# Designing a minibinder for a NusG-like protein

The target is a NusG-like N-terminal domain-containing protein from Portibacter.

Target sequence: MSQVSQTYNLKENRLDVNISRWFVVYTKYKTEKYVVDKLTKKGITAYVPLLKYTRRYTRKIKHYEVPLINCYVFVKIIKDEYVKVLETEYVSGFLKNRGNLNEVREEEIEILKRIVGEEDDVIGEAISFEAGKKVEIISGNLTGLKGKLVEKQGKNEFLIELESIGYQFRMVVDIQHLRGLN

Starting binder: QEELKRRFREYFRRRFEEEGDRASPPEVLAEFSDLTPRERQDLEDNHMEWTRIAFQELRELRRERQ

Computed backbone of the complex, before any changes:
Amino acid sequence: MSQVSQTYNLKENRLDVNISRWFVVYTKYKTEKYVVDKLTKKGITAYVPLLKYTRRYTRKIKHYEVPLINCYVFVKIIKDEYVKVLETEYVSGFLKNRGNLNEVREEEIEILKRIVGEEDDVIGEAISFEAGKKVEIISGNLTGLKGKLVEKQGKNEFLIELESIGYQFRMVVDIQHLRGLN
Amino acid sequence: QEELKRRFREYFRRRFEEEGDRASPPEVLAEFSDLTPRERQDLEDNHMEWTRIAFQELRELRRERQ
């Protein structure tokens, strides 16, 4: 009884001894790929969503990868890996809210992977809880993704909010690729 | 905690004056320094709120430039 009560009364700490879960670390600017590489070499599952761009110059084609979310690296870890992550160069700490680690759900990681696979511009920013019509994307690479349709300055934007990381992502859309929900 | 937020907004303003729209909220927050141990702990424990403050400050600075 008492050990169950002690466990039950703890604030939820999703960092588990046996079950690996996704969390976010923040890093120094422009070190995200380096941090992922270092963590991976330590045997730690790490991920940074990267937007890929191709720029054409007079005599050269250049390919760029930039983070969708600057300074954020996602790690899937158990409790014993926590210190090993913190010891990694350029890792500043784990994302927390009121002292508690923020767990990212597997579904949210998959959303990030799909978003960066899209060729259109995507803007990541702090979540602002904008009002909008609930919609679903019905064509293209993001088919099935649910979010909000927001009209701003004459543009139609699809907005998806990821509360676990405090970010939202917006992209300009053609409304013929959307279906209303309700 | 309000004094720390004011110092951060002043810091962001200086970065914005030097860098313009290149002053990325995550970068500016990550480079915010000269913190007491208690202040550093507050940033670490409340990182999502500080990120919101940083984006809010950028939006306000952009409005002022109009």
């Amino acid at each position: 009884m008492s050990q169950v009560s002690q466990t039950y009364n703890l604030k939820e700490n999703r960092l588990d001894v046996n079950i690996s879960r996704w969390f976010v670390v923040y890093t120094k600017y422009k070190t995200e790929k380096y941090v992922v590489d270092k963590l991976t070499k330590k045997g730690i599952t790490a991920y940074v969503p990267l937007l890929k761009y191709t720029r054409r110059y007079t005599r050269k084609i250049k390919h760029y990868e930039v983070p969708l979310i600057n300074c954020y690296v996602f790690v899937k870890i158990i409790k014993d890996e926590y210190v090993k992550v913190l010891e990694t160069e350029y890792v500043s700490g784990f994302l927390k809210n009121r002292g508690n680690l923020n767990e990212v759900r597997e579904e949210e990681i998959e959303i990030l992977k799909r978003i960066v696979g899209e060729e259109d511009d995507v803007i990541g920013e702090a979540i602002s809880f904008e009002a909008g019509k609930k919609v679903e994307i019905i064509s293209g690479n993001l088919t099935g993704l649910k979010g909000k349709l927001v009209e701003k300055q004459g543009k139609n934007e699809f907005l998806i909010e990821l509360e676990s990381i405090g970010y939202q992502f917006r992209m300009v859309v053609d409304i013929q690729h959307l279906r209303g929900l309700n | 905690q309000e004094e720390l937020k004011r110092r951060f907004r002043e810091y962001f303003r200086r970065r914005f004056e030097e860098e313009g729209d290149r002053a990325s909220p995550p970068e500016v927050l990550a480079e915010f320094s000269d913190l007491t141990p208690r202040e550093r702990q507050d940033l670490e424990d409340n990182h999502m709120e500080w990120t919101r403050i940083a984006f809010q400050e950028l939006r306000e600075l952009r409005r002022e430039r109009q």

All structures and binding outcomes here are computed rather than measured.

## Helix 2 and the middle of helix 3

Is predicted complex formation favored or disfavored by mutating the binder from E to Q at position 27?

Result: Favored. Both side chains rest against target Y29 from helix 2, so the gain may come from removing a negative charge. This variant becomes the baseline, the design on which further mutations are made.

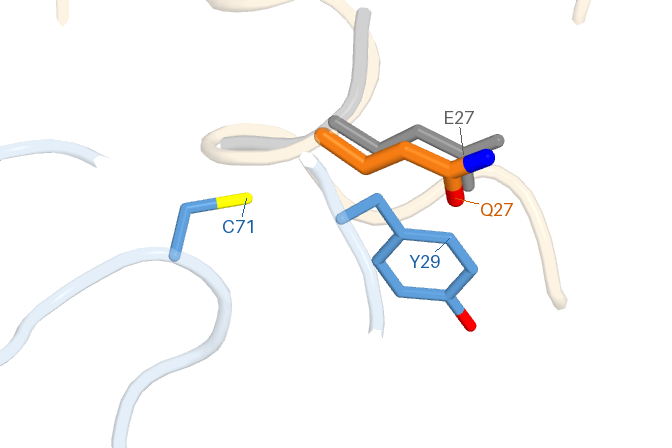
E to Q at position 27 near target Y29 and C71, with the old side chain gray, the new one orange and target residues blue. These views use one predicted model apiece and draw its polar contacts as dashes; the text follows the consensus of the predictions, so the two can differ.

Do P to S at position 26, D to E at 45 and H to F at 47 improve predicted binding?

Result: No, they make it far worse. In the baseline, binder P26 meets target N70 and C71, binder D45 forms a salt bridge with target K96, and binder H47 nestles among target Y26, Y72 and L95. The variant cannot be placed reliably, leaving the cause unclear, and is dropped.

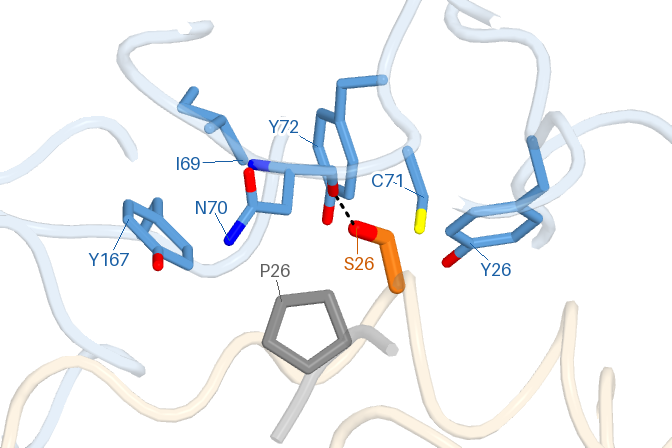
P to S at position 26, with target Y26, N70, C71 and Y167.

Is modelled binding better after H to F at position 47 alone, or not?

Result: It is much worse, with no dependable bound arrangement, so histidine stays. Phenylalanine cannot make histidine's hydrogen bond to target Y72, which may matter in this baseline.

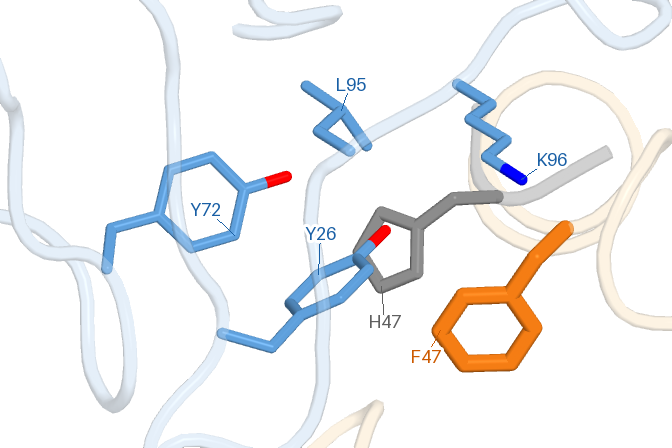
H to F at position 47, with target Y26, Y72, L95 and K96.

True or false: P to N at position 26, A to I at 30 and M to I at 48 are predicted to favor binding.

Result: True, and all three enter the baseline. Binder N26 hydrogen-bonds to target Y167 and the backbone of target N70. Binder I30, larger than alanine, reaches target C71 as well as Y26. Binder I48 trades target S164 for the nonpolar L95 while keeping N97, I165 and G166. Any of these could help, but none is tested alone.

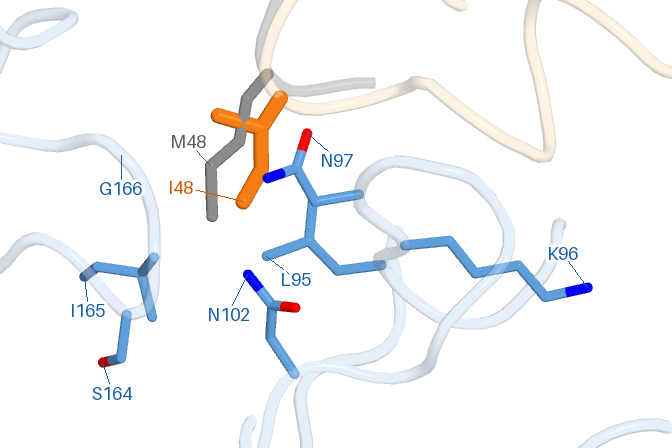
M to I at position 48, with target L95, N97, I165 and G166.

## The loops and the flanks of helix 3

Do T to N at position 36, E to S at 44 and H to F at 47 favor or disfavor the modelled complex?

Result: They strongly disfavor it, and the baseline stands. Binder T36 has no lasting target contact, and binder E44 only grazes target Y26, F94 and K96. That casts suspicion on position 47, although its hydrogen bond to target Y72 is already absent from this baseline. No trustworthy complex emerges to settle the matter.

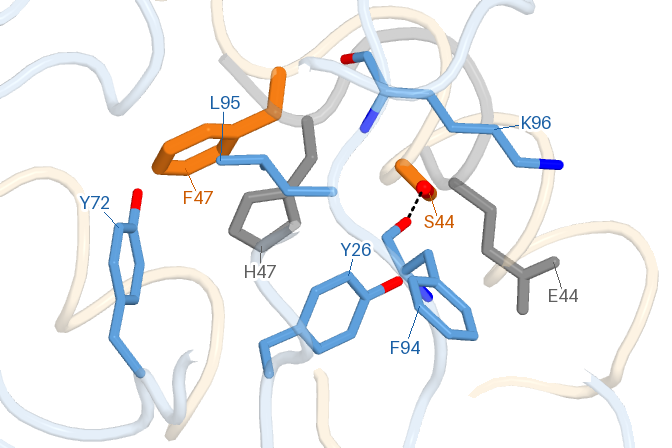
E to S at position 44 and H to F at 47, with target Y26, Y72, L95 and K96.

Are S to N at position 24, E to S at 44 and H to F at 47 expected to make the binder stick better?

Result: No, predicted binding is far worse, and the variant is set aside. In the baseline, the binder's loop residue S24 touches target Y29 and hydrogen-bonds to target N70. The variant's placement is too uncertain to show which contacts survive.

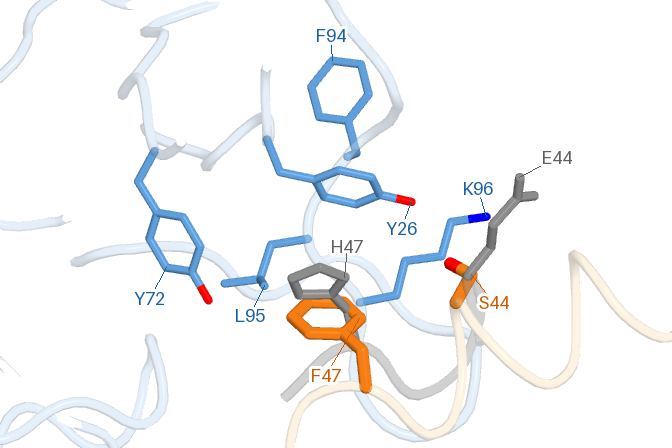
H to F at position 47 and E to S at 44, overlaid on the baseline pose near target Y26, Y72 and K96.

Is computed binding better after E to R at position 44, F to M at 55 and R to S at 59?

Result: No, it is much worse, and none is kept. Binder M55 still meets target E125 and A126 but loses phenylalanine's contact with target Y167. Binder R44 brushes only the like-charged target K96, and position 59 loses a faint contact with target S128. Lost aromatic packing is one plausible cause.

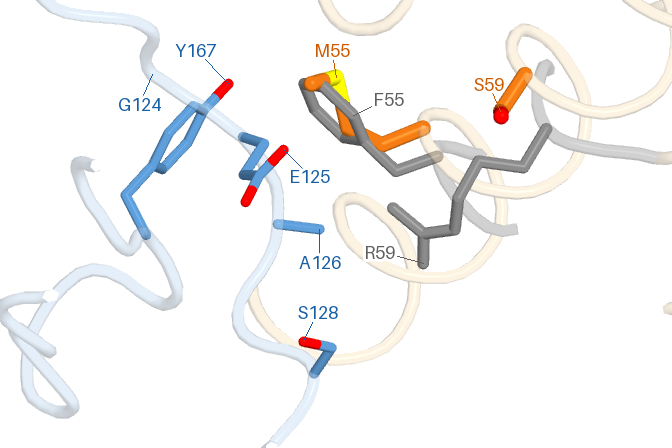
F to M at position 55 and R to S at 59, with target E125, A126, S128 and Y167.

True or false: I to F at position 30, D to E at 45 and F to M at 55 would favor modelled binding.

Result: False; they heavily disfavor it and are discarded, with no credible complex to inspect. A ring at binder position 30 might crowd target Y26 and C71. A longer acid at 45 might strain the salt bridge to target K96 and the backbone hydrogen bonds to target R98 and G99. Methionine again removes the ring facing target Y167.

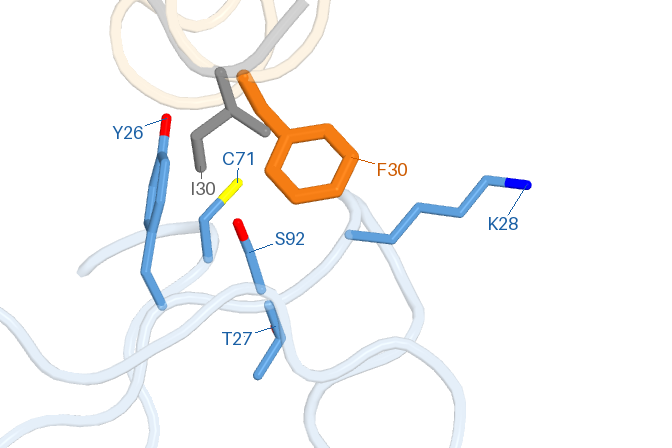
I to F at position 30, with target Y26, T27 and C71.

Is predicted association favored or disfavored by S to N at position 24, R to I at 52 and F to L at 55?

Result: Strongly disfavored, so the baseline holds. Binder N24 touches target N70 but loses serine's hydrogen bond and its contact with target Y29. Binder position 52 shifts from skimming target A126 and I127 to lying against G166, and binder L55 lets go of target E125. These effects cannot be separated.

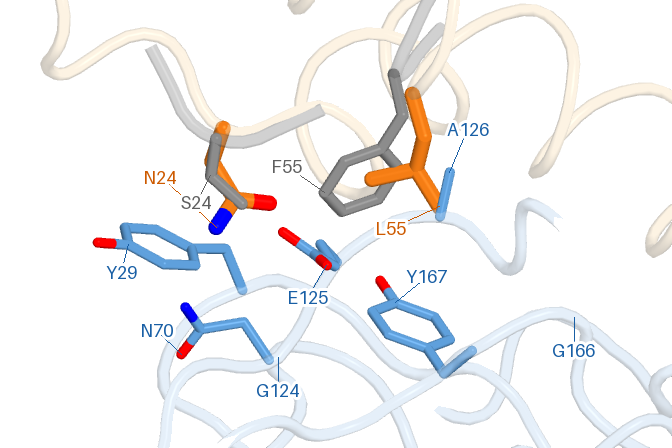
F to L at position 55 and S to N at 24, with target Y29, N70, E125, A126 and Y167.

Does E to S at position 44 alone improve predicted binding?

Result: No, it stays roughly where it was, and glutamate remains. Either side chain only skims target Y26, F94 and K96, suggesting that this charge contributes little.

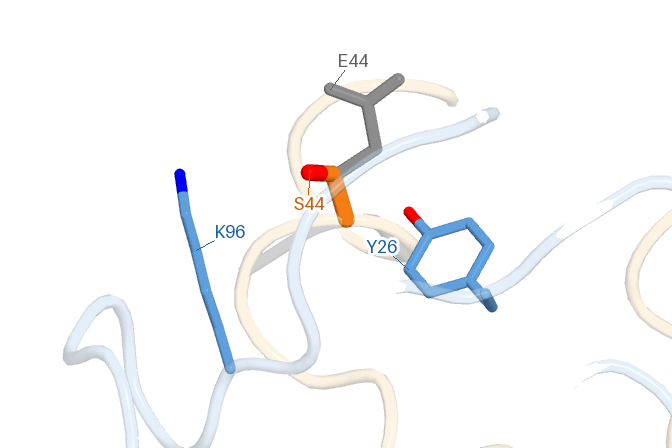
E to S at position 44, with target Y26 and K96.

Is modelled binding better after F to H at position 55, or not?

Result: It is about the same, so phenylalanine stays. Histidine preserves the contacts with target E125, A126 and Y167 and adds a hydrogen bond to Y167. A flat ring may matter more here than polarity.

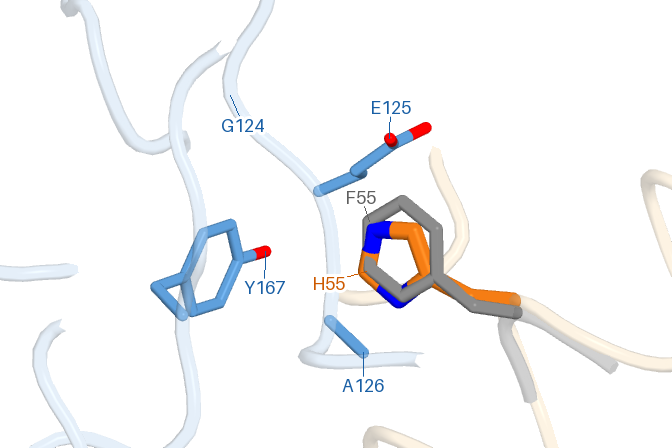
F to H at position 55, with target E125, A126 and Y167.

## The surfaces around target K96 and N70

True or false: S to E at position 24, D to E at 45 and I to K at 48 are expected to favor binding.

Result: False; the prediction is far worse, with no reliable placement, and the variant is dropped. Binder K48 would bring a charge beside the nonpolar target L95 and I165, while the glutamates might disturb the bonds to target N70 and K96.

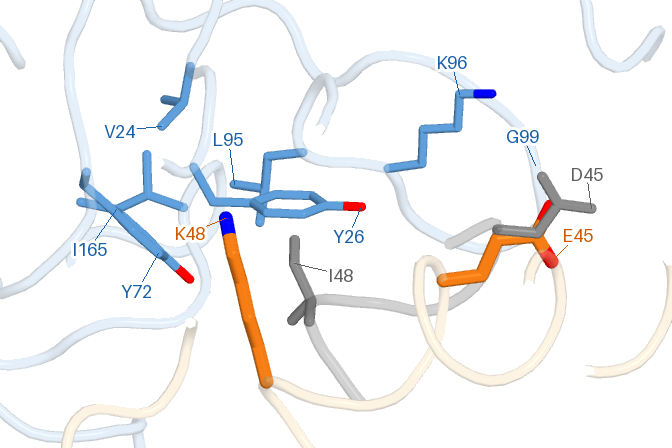
I to K at position 48 and D to E at 45, overlaid on the baseline pose near target L95, K96, G99 and I165.

Is the computed complex favored or disfavored by E to W at position 44?

Result: Sharply disfavored, and the baseline is retained. Glutamate makes only glancing contact with target Y26, F94 and K96, yet tryptophan leaves no convincing bound structure. Since serine is tolerated, bulk is a likelier problem than lost charge.

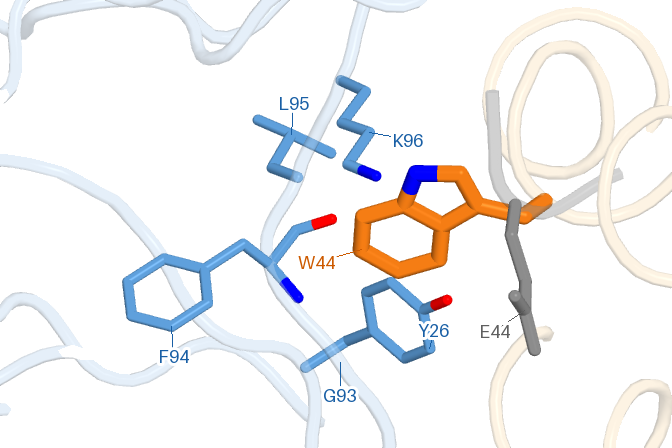
E to W at position 44, overlaid on the baseline pose near target Y26, F94 and K96.

Do N to P at position 26, H to F at 47 and T to V at 51 improve predicted binding?

Result: No, they make it much worse and are not kept. Proline lacks the amide with which binder N26 can bond to target N70 and Y167, and valine removes a hydroxyl from binder position 51, also beside target Y167. With the variant's orientation unresolved, neither these changes nor binder F47 can be singled out.

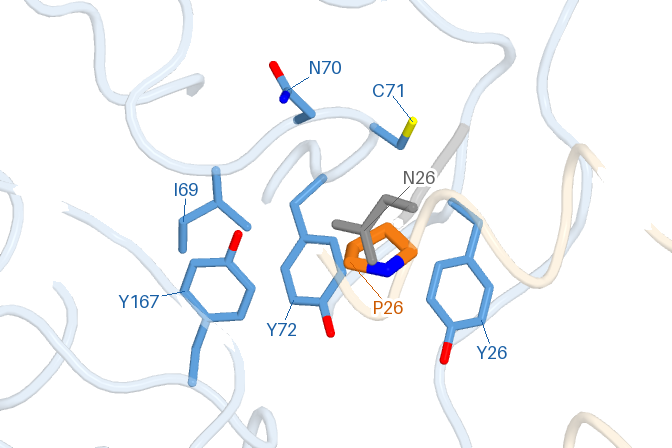
N to P at position 26, with target N70, C71 and Y167.

Is modelled binding better after E to L at position 19, S to N at 24 and H to F at 47?

Result: Better, yes, and all three join the baseline. Binder F47 keeps histidine's contacts with target Y26, Y72 and L95 and its backbone hydrogen bond to target K96. Binder N24 lies against target Y29 and N70 without serine's hydrogen bond. Elsewhere, binder R52 gains a hydrogen bond to the backbone of target I127, while binder T51 leaves target Y167.

Binder position 19, in helix 1, has no persistent target contact before or after. Leucine might act through the binder's own fold, but the contacts do not explain why this combination succeeds where other F47 variants fail.

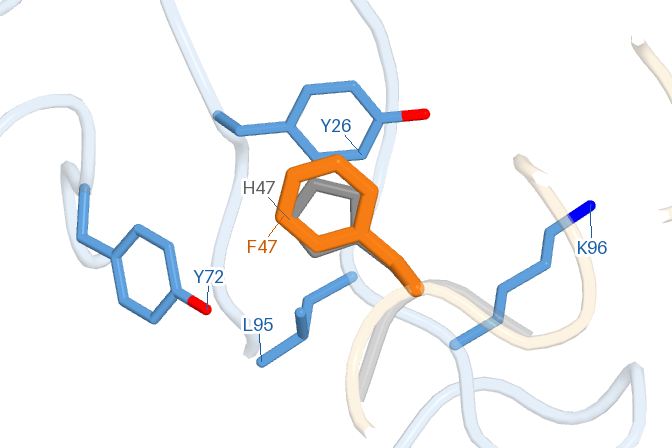
H to F at position 47, with target Y26, Y72, L95 and K96.

## The whole interface

This last variant is the best overall, with far better predicted binding than the starting design.

Final binder: QEELKRRFREYFRRRFEELGDRANPNQVLIEFSDLTPRERQDLEDNFIEWTRIAFQELRELRRERQ

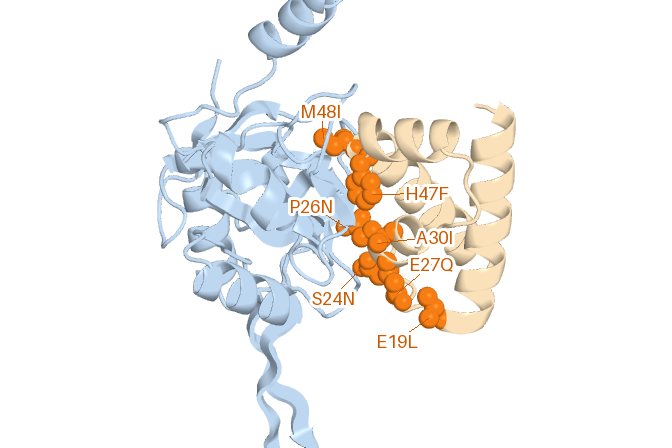
The final complex, with the target pale blue, the binder pale orange and side chains that differ from the start as orange spheres.

On the binder's helix 2, the predictions favor neutral glutamine at 27 against target Y29. They also favor a set introduced together: asparagine at 26 bonding to target N70 and Y167, isoleucine at 30 against target Y26 and C71, and, on helix 3, isoleucine at 48 against target L95 and I165.

Favored designs keep aspartate at binder position 45, paired with target K96, and a phenylalanine or histidine ring at 55 against target E125, A126 and Y167. Binder position 47 sets another ring among target Y26, Y72 and L95. Histidine suits several backgrounds there, whereas phenylalanine succeeds only alongside binder L19 and N24, in a design where binder R52 also bonds to the target backbone.

The predictions argue most directly against bulky tryptophan at binder position 44. Glutamate at 45, lysine at 48, phenylalanine at 30 and nonaromatic residues at 55 also warrant caution, though each fares poorly only in combination and is never tested alone.